# Shaping a minibinder against avian transthyretin

An arginine projects from a helix near the start of the target, transthyretin isoform X1 from Neognathae birds. Nonpolar side chains precede it along the helix, and the 65-residue starting minibinder lies against them. Every structure and binding change here is a computational prediction, not a measurement.

Target sequence: MASKQISTILMQAKNRAKARIPLPEGSFIPAKQATDAELGNGKSRPIFNPAFKQDSADSKHPLIIKILDSVQGSPASNVPVKLYKEGSDGSWDLLNTIQTNANGELRDLITKEKFVAGIYKIELDTATYWKRMGLNPFHHHADVVFPANDAGFRHYTIAVLLSPFSYTTTAVVTEPVE

Starting binder: QSFEYYRKLFLENARFLGLEKEANEVLKEIAKWAKEGEYGLTYMEWLILVIEEMEKEAVKKIASQ

Computed backbone of the complex, before any changes:
């Protein structure tokens, strides 16, 4: 079981490496602007911490946010989050402001009825979080901008892994069953 | 700092996937690939690619609950 999973992971990494052009000798600074944490560039790589419970069966909440603290390996509770939708004039319309709960989750940002097609932004007040934890963060806040529901109604779970000098996000998008 | 960040991330993904016992062997394999110059990637570049594939597996595991 573990051996097969490792073989799959390593094989896929090699397959992706085959598509890359070899770097010139002497350009070892591999952080040659490639890594998010070293260069401040927005390299988005999903990071997953098993301390969170996944609720993939929740049909009532079309937008779920899960935030993890990579320093403690725990949920990031009480992170202020604002939800915006892009208006017809290209401005951001504030729809809601909520903090993550004790499990680092938000489920009540928007109702199914209000979750119409459009471009959305969640704005995570990560600086407030890190300063409360006694750490000095690099980013003022973290944004995740995404289109939603343009090909029909969907459910979105957005996971964010926070570090003081980087953040990584991924989305799981599903069609509602029945 | 960047290296230590990605090493911690690798270990957390390994723990989530139940691969804690195998984690060191995976890191040794990555180091071997980098030392041999396989596909011209550095150790850090290999580590990032492996982490990405581990995260894909982790997302699949969660989506299947």
């Amino acid at each position: 079981m573990a051996s097969k999973q490792i073989s799959t992971i390593l094989m896929q990494a090699k397959n992706r490496a085959k598509a890359r052009i070899p770097l010139p000798e002497g350009s070892f600074i591999p952080a040659k602007q490639a890594t998010d944490a070293e260069l401040g560039n927005g390299k988005s790589r999903p990071i997953f911490n098993p301390a969170f419970k996944q609720d993939s069966a929740d049909s009532k909440h079309p937008l779920i946010i899960k935030i993890l603290d990579s320093v403690q390996g725990s949920p990031a509770s009480n992170v202020p989050v604002k939800l915006y939708k892009e208006g017809s004039d290209g401005s951001w319309d504030l729809l809601n402001t909520i903090q993550t709960n004790a499990n680092g989750e938000l489920r009540d940002l928007i109702t199914k009825e209000k979750f119409v097609a459009g471009i959305y932004k969640i704005e995570l007040d990560t600086a407030t979080y890190w300063k409360r934890m006694g750490l000095n963060p690099f980013h003022h806040h973290a944004d995740v901008v995404f289109p939603a529901n343009d090909a029909g109604f969907r459910h979105y779970t957005i996971a964010v892994l926070l570090s003081p000098f980087s953040y990584t996000t991924t989305a799981v998008v599903t069609e509602p069953v029945e | 700092q960047s290296f230590e960040y990605y090493r911690k991330l690798f270990l957390e993904n390994a723990r989530f996937l139940g691969l804690e016992k195998e984690a060191n062997e995976v890191l040794k394999e990555i180091a071997k690939w980098a030392k041999e110059g396989e596909y011209g990637l550095t150790y850090m570049e290999w580590l990032i690619l492996v982490i990405e594939e581990m995260e894909k597996e982790a997302v699949k595991k969660i989506a299947s609950q």

All substitutions are in the binder. Each variant is compared with the parent sequence, the best design so far.

## 1. Leu19, Glu29, Tyr39 and Glu45

Problem: What follows from phenylalanine in place of Leu19, asparagine in place of Glu29, arginine in place of Tyr39 and leucine in place of Glu45? Leu19 contacts target Ala2 and Ile6, Tyr39 meets target Ala17 and Lys18, and the glutamates only graze the target.

Solution: Predicted affinity is lower, and no reliable pose emerges. Arginine may be repelled by target Lys18, but no substitution is tested alone.

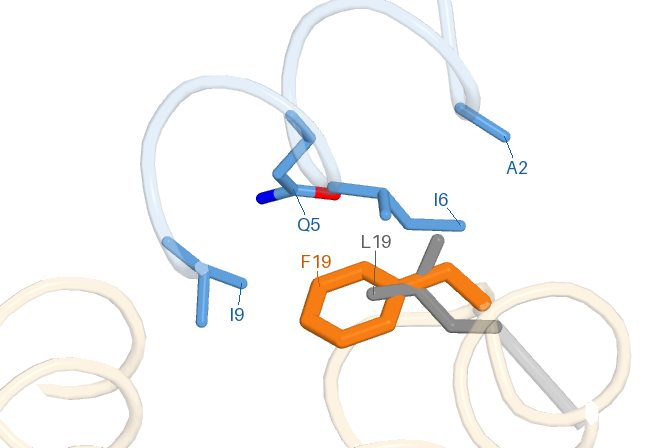
Phenylalanine in place of Leu19 near target Ala2 and Ile6, with the old side chain gray, the new orange and target residues blue. Only one of the repeated predictions is pictured each time, with dashes for its possible hydrogen bonds; the text goes by what most predictions agree on, which may be fewer bonds.

## 2. Thr42

Problem: Loop residue Thr42 has no lasting target contact. What does isoleucine in its place do?

Solution: It is predicted to impair binding, and the binder's placement becomes uncertain. The contacts do not explain why.

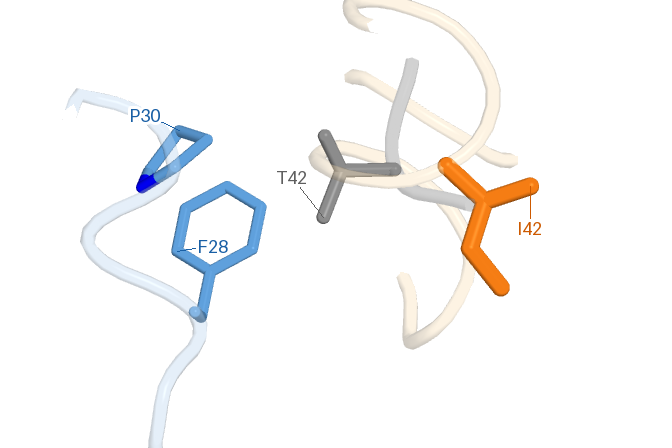
Isoleucine in place of Thr42, near target Phe28 and Pro30.

## 3. Glu38

Problem: Glu38, in the same loop, forms a salt bridge with target Lys14. How does glutamine fare in its place?

Solution: The substitution is predicted to be neutral. In a shifted pose, glutamine hydrogen-bonds to that lysine, suggesting that an uncharged polar partner suffices.

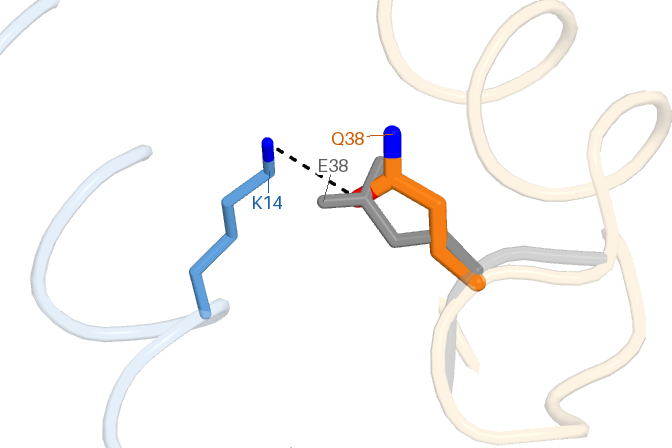
Glutamine in place of Glu38, beside target Lys14.

## 4. Leu9 and Phe16

Problem: What happens with arginine in place of Leu9 and histidine in place of Phe16, two first-helix residues without steady target contacts?

Solution: Predicted affinity hardly changes, although the pose differs. Arginine brushes target Thr168 and histidine finds no regular partner, so neither seems to add much.

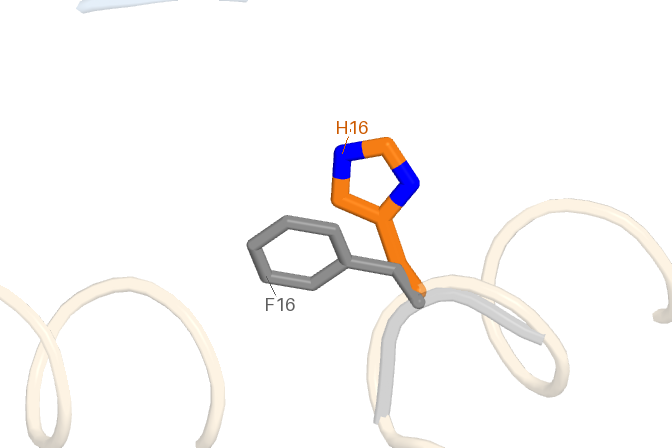
Histidine in place of Phe16, with no target residue close enough to draw.

## 5. Trp46 and Ile51

Problem: In the third helix, Trp46 rests on target Lys14 and Ala17, while Ile51 has no stable partner on the target. What comes of aspartate in place of Trp46 and glutamine in place of Ile51?

Solution: The predicted effect is negative, and the complex cannot be modelled with confidence. Losing the broad indole surface could be responsible, as could a less stable binder helix.

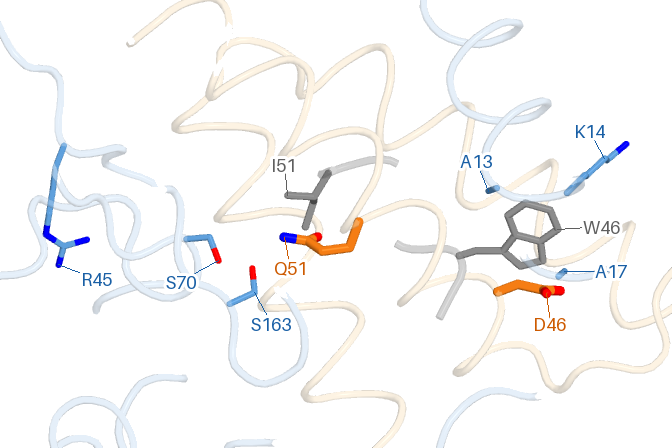
Aspartate in place of Trp46 and glutamine in place of Ile51, with target residues including Lys14, Ala17 and Ser163.

## 6. Glu12 and Tyr39

Problem: Glu12 skims target Ser70, and Tyr39 lies against target Ala17 and Lys18. What about glycine in place of Glu12 with glutamate in place of Tyr39?

Solution: Predicted affinity is much higher, and this variant becomes the parent sequence. Glu39 keeps the tyrosine's contacts and adds a backbone hydrogen bond to target Arg20. The pose shifts, bringing binder Gln1 and Tyr5 onto the target's Pro164–Phe165 loop. Glycine may allow a closer approach, and glutamate may suit its basic surroundings, but their contributions cannot be separated.

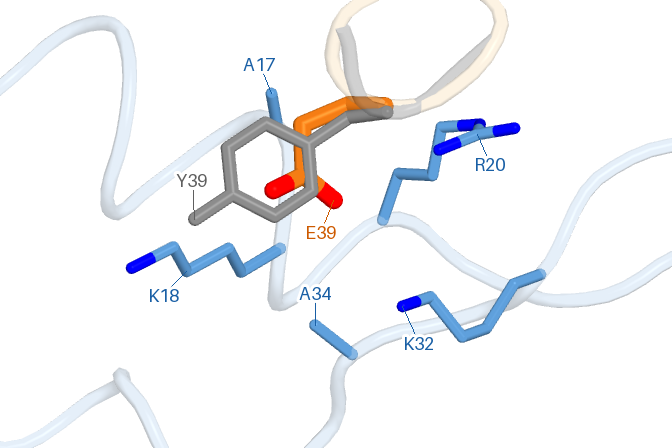
Glutamate in place of Tyr39, near target Ala17, Lys18 and Arg20.

## 7. Leu17, Trp46, Lys60 and Ala63

Problem: What results from valine in place of Leu17, glutamate in place of Trp46, isoleucine in place of Lys60 and glutamate in place of Ala63? Trp46 covers target Lys14 and Ala17, Lys60 meets target Ile47, and the other two make glancing contacts.

Solution: The set is predicted to be strongly deleterious, with no dependable pose. An acid again replaces Trp46, hinting that its ring matters, though other substitutions accompany it both times.

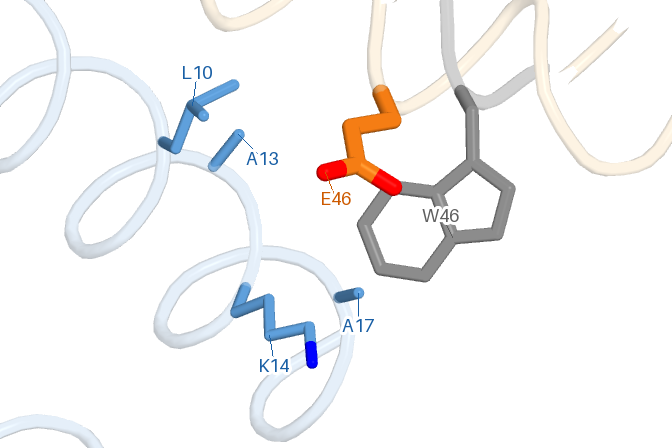
Glutamate in place of Trp46, near target Leu10, Lys14 and Ala17.

## 8. Tyr5 and Leu19

Problem: Tyr5 contacts target Pro164 and hydrogen-bonds to the backbone of target Phe165; Leu19 contacts target Ala2 and Ile6. How do phenylalanine in place of Tyr5 and isoleucine in place of Leu19 compare?

Solution: Predicted affinity is lower. Both keep their packing partners, but phenylalanine lacks the hydroxyl and the hydrogen bond disappears. That loss, or isoleucine's poorer fit to a helix, may account for the drop.

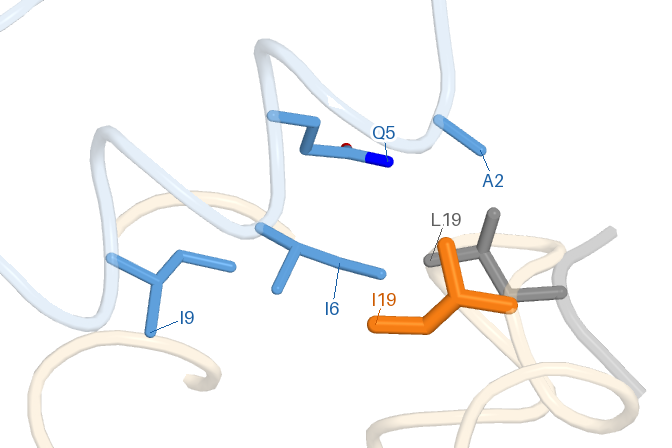
Isoleucine in place of Leu19, near target Ala2, Gln5, Ile6 and Ile9.

## 9. Tyr5 and Phe16

Problem: Tyr5 holds the target's Pro164–Phe165 loop, and Phe16 now lies among target Leu68, Gly73, Leu161 and their neighbors. What is the effect of arginine in place of Tyr5 and asparagine in place of Phe16?

Solution: The pair is predicted to be neutral. Arginine makes no steady contact, while asparagine hydrogen-bonds to the backbone of target Asp69 and Ser74, perhaps compensating. Tyr5 therefore appears replaceable in this combination.

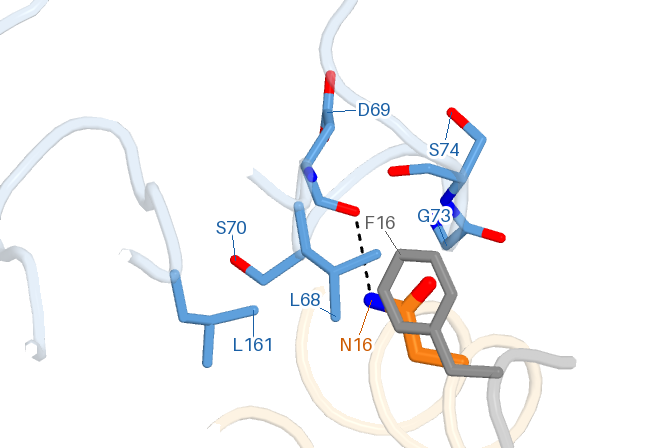
Asparagine in place of Phe16, near target Leu68, Asp69, Gly73 and Ser74.

## 10. Gln1 and Leu49

Problem: Gln1 touches target Phe165, and Leu49 sits against target Arg16 and Ala17. What do aspartate in place of Gln1 and tyrosine in place of Leu49 bring?

Solution: They are predicted to impair binding severely. Aspartate lets go of target Phe165. Tyrosine additionally reaches target Arg20, but binder Glu39 loses target Ala17, so the larger ring may crowd this patch.

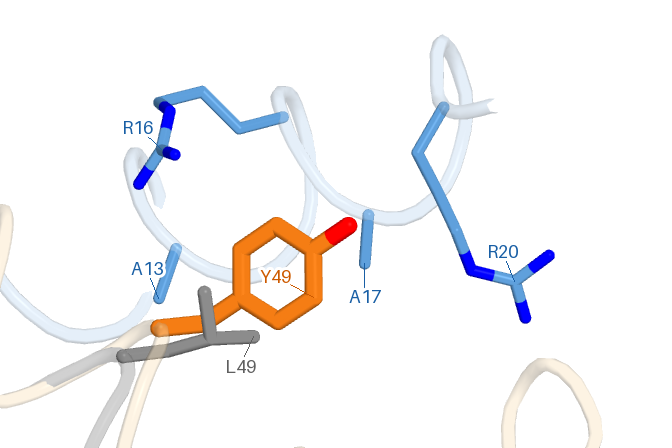
Tyrosine in place of Leu49, near target Arg16, Ala17 and Arg20.

## 11. Asn13 and Glu38

Problem: Asn13 lightly touches target Ser70 and Leu161, and Glu38 pairs with target Lys14. What follows from aspartate in place of Asn13 and methionine in place of Glu38?

Solution: Predicted affinity falls sharply. Methionine leans on the lysine but, unlike glutamine, offers no good polar bond. The pose shifts and binder Arg15 and Phe16 lose contacts, possibly because aspartate puts a charge near the target's nonpolar strand surface.

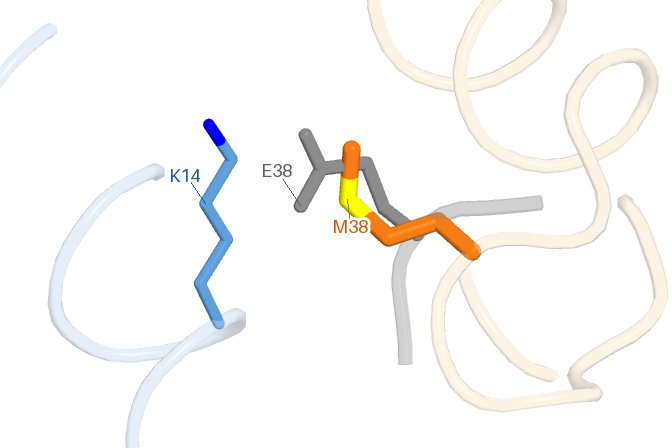
Methionine in place of Glu38, beside target Lys14.

## 12. Glu22

Problem: In the second helix, Glu22 contacts target Ala2 and Ile6. How does tyrosine fare in its place?

Solution: The predicted effect is negative. The ring also reaches target Met1 and Ser3, but binder Arg15 and Phe16 lose contacts around target Asp69–Gly73. Extra contact with a probably flexible chain end seems to be worth little.

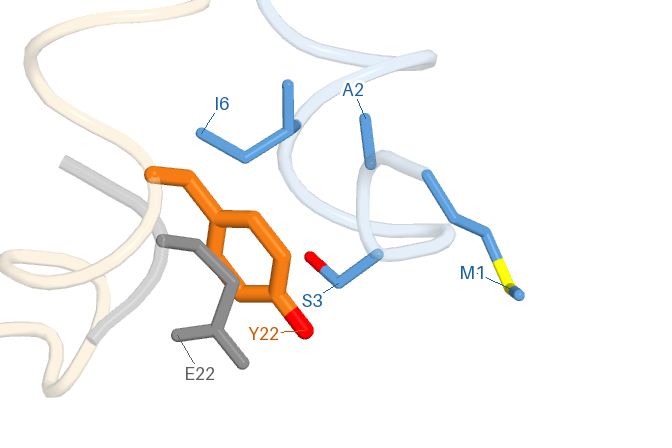
Tyrosine in place of Glu22, near target Met1, Ala2, Ser3 and Ile6.

## 13. Glu29 and Glu53

Problem: Glu29 touches target Leu10; Glu53 contacts target Gln12 and Ala13 and forms a salt bridge with target Arg16. What happens with arginine in place of Glu29 and glutamine in place of Glu53?

Solution: The combination is predicted to be deleterious. Both keep their packing, but the salt bridge goes and the pose moves. More positive charge probably suits this basic target helix poorly.

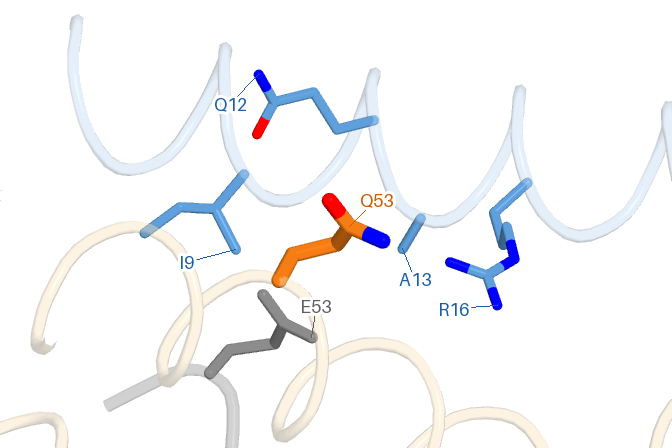
Glutamine in place of Glu53, near target Gln12, Ala13 and Arg16.

## 14. Glu53

Problem: What does asparagine do in place of Glu53, the charged partner of target Arg16?

Solution: Predicted affinity is lower, despite hydrogen bonds to that arginine and to the backbone of target Ile9. Together with the glutamine variant, this suggests that the negative charge itself matters.

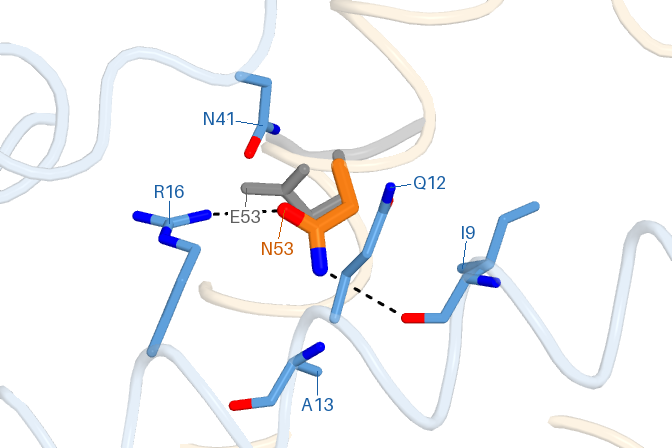
Asparagine in place of Glu53, near target Ile9, Gln12 and Arg16.

## 15. Ile62

Problem: Near the binder's C-terminus, Ile62 contacts target Lys66 and Leu68, with a backbone hydrogen bond to the lysine. What changes with leucine in its place?

Solution: It is predicted to improve binding greatly and is carried forward. The hydrogen bond and some contacts of binder Arg15 and Phe16 go, but leucine adds target Ile67 and Ala159, and binder Val59 gains target Leu161. Branching farther from the backbone probably fits these strands better.

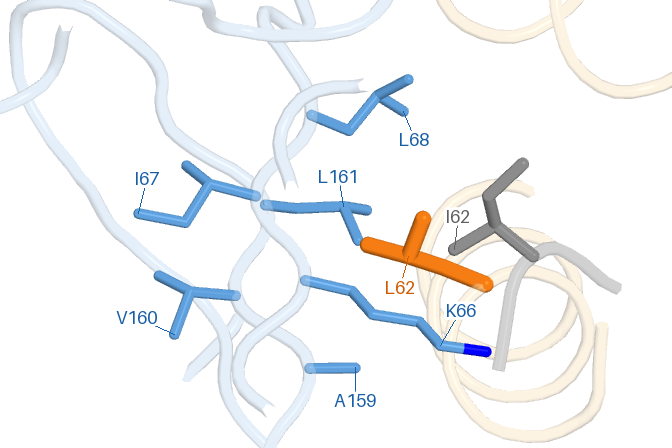
Leucine in place of Ile62, near target Lys66, Ile67, Leu68 and Ala159.

## 16. Asn13, Ala14, Val59 and Ala63

Problem: What comes of tyrosine in place of Asn13, leucine in place of Ala14, methionine in place of Val59 and isoleucine in place of Ala63? Val59 contacts target residues including Ala159, Leu161 and Thr170, Asn13 and Ala63 only graze the target, and Ala14 has no steady contact.

Solution: The set is predicted to be beneficial and is kept. Tyr13 covers target Leu68, Ser70 and Leu161 and hydrogen-bonds to the serine, while Leu14 brushes target Ile6. Met59 adds target Thr168. Ile63 settles on target Thr170 and Val172, with a backbone hydrogen bond to target Lys66. Larger side chains plausibly fill out this surface, though none can be credited alone.

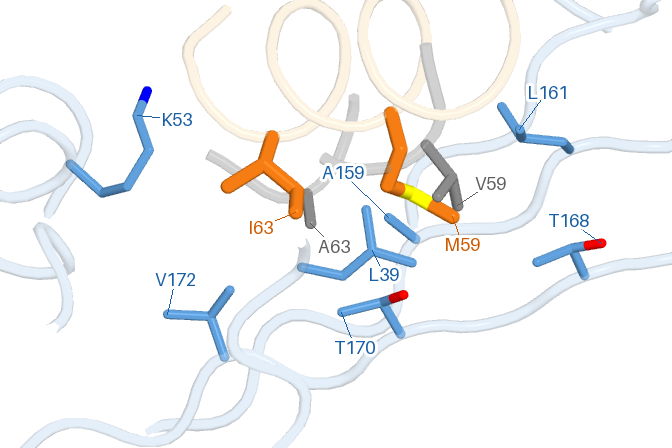
Methionine in place of Val59 and isoleucine in place of Ala63, near target Ala159, Leu161, Thr170 and Val172.

## What the predictions favor

The best design combines the substitutions of variants 6, 15 and 16, and its predicted affinity is far higher than at the start.

Final binder: QSFEYYRKLFLGYLRFLGLEKEANEVLKEIAKWAKEGEEGLTYMEWLILVIEEMEKEAMKKLISQ

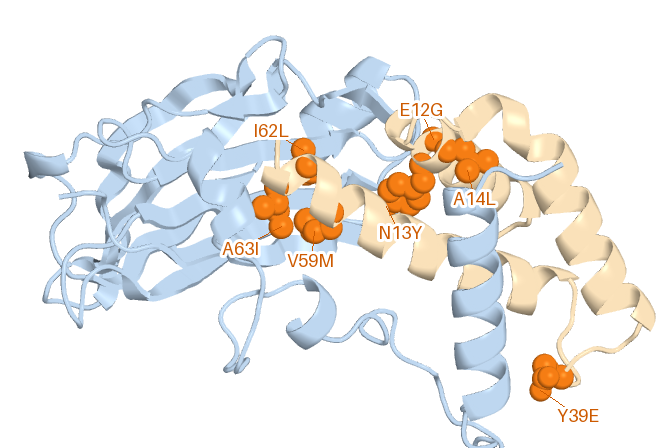
The final complex, with the target pale blue, the binder pale orange and side chains that differ from the start as orange spheres.

Along the target's first helix, the predictions favor nonpolar cover for Ile6, Leu10 and Ala17, supplied by binder Leu19, Trp33, Trp46 and Leu49. The basic residues there prefer an acid at binder position 53 for target Arg16, and an acid or amide at 38 for target Lys14. Binder Glu39, introduced with Gly12, also suits this region.

On the target's strands, around Leu68, Ala159, Leu161 and Val172, the clearest preference is for leucine at binder position 62. Tyr13, Met59 and Ile63 are favored as part of a group.

The predictions discourage removing the charge of binder Glu53, or placing tyrosine at 22 or isoleucine at 42. Less certainly, because other substitutions come with them, they disfavor acids at binder positions 13 and 46 and a bulky ring at 49.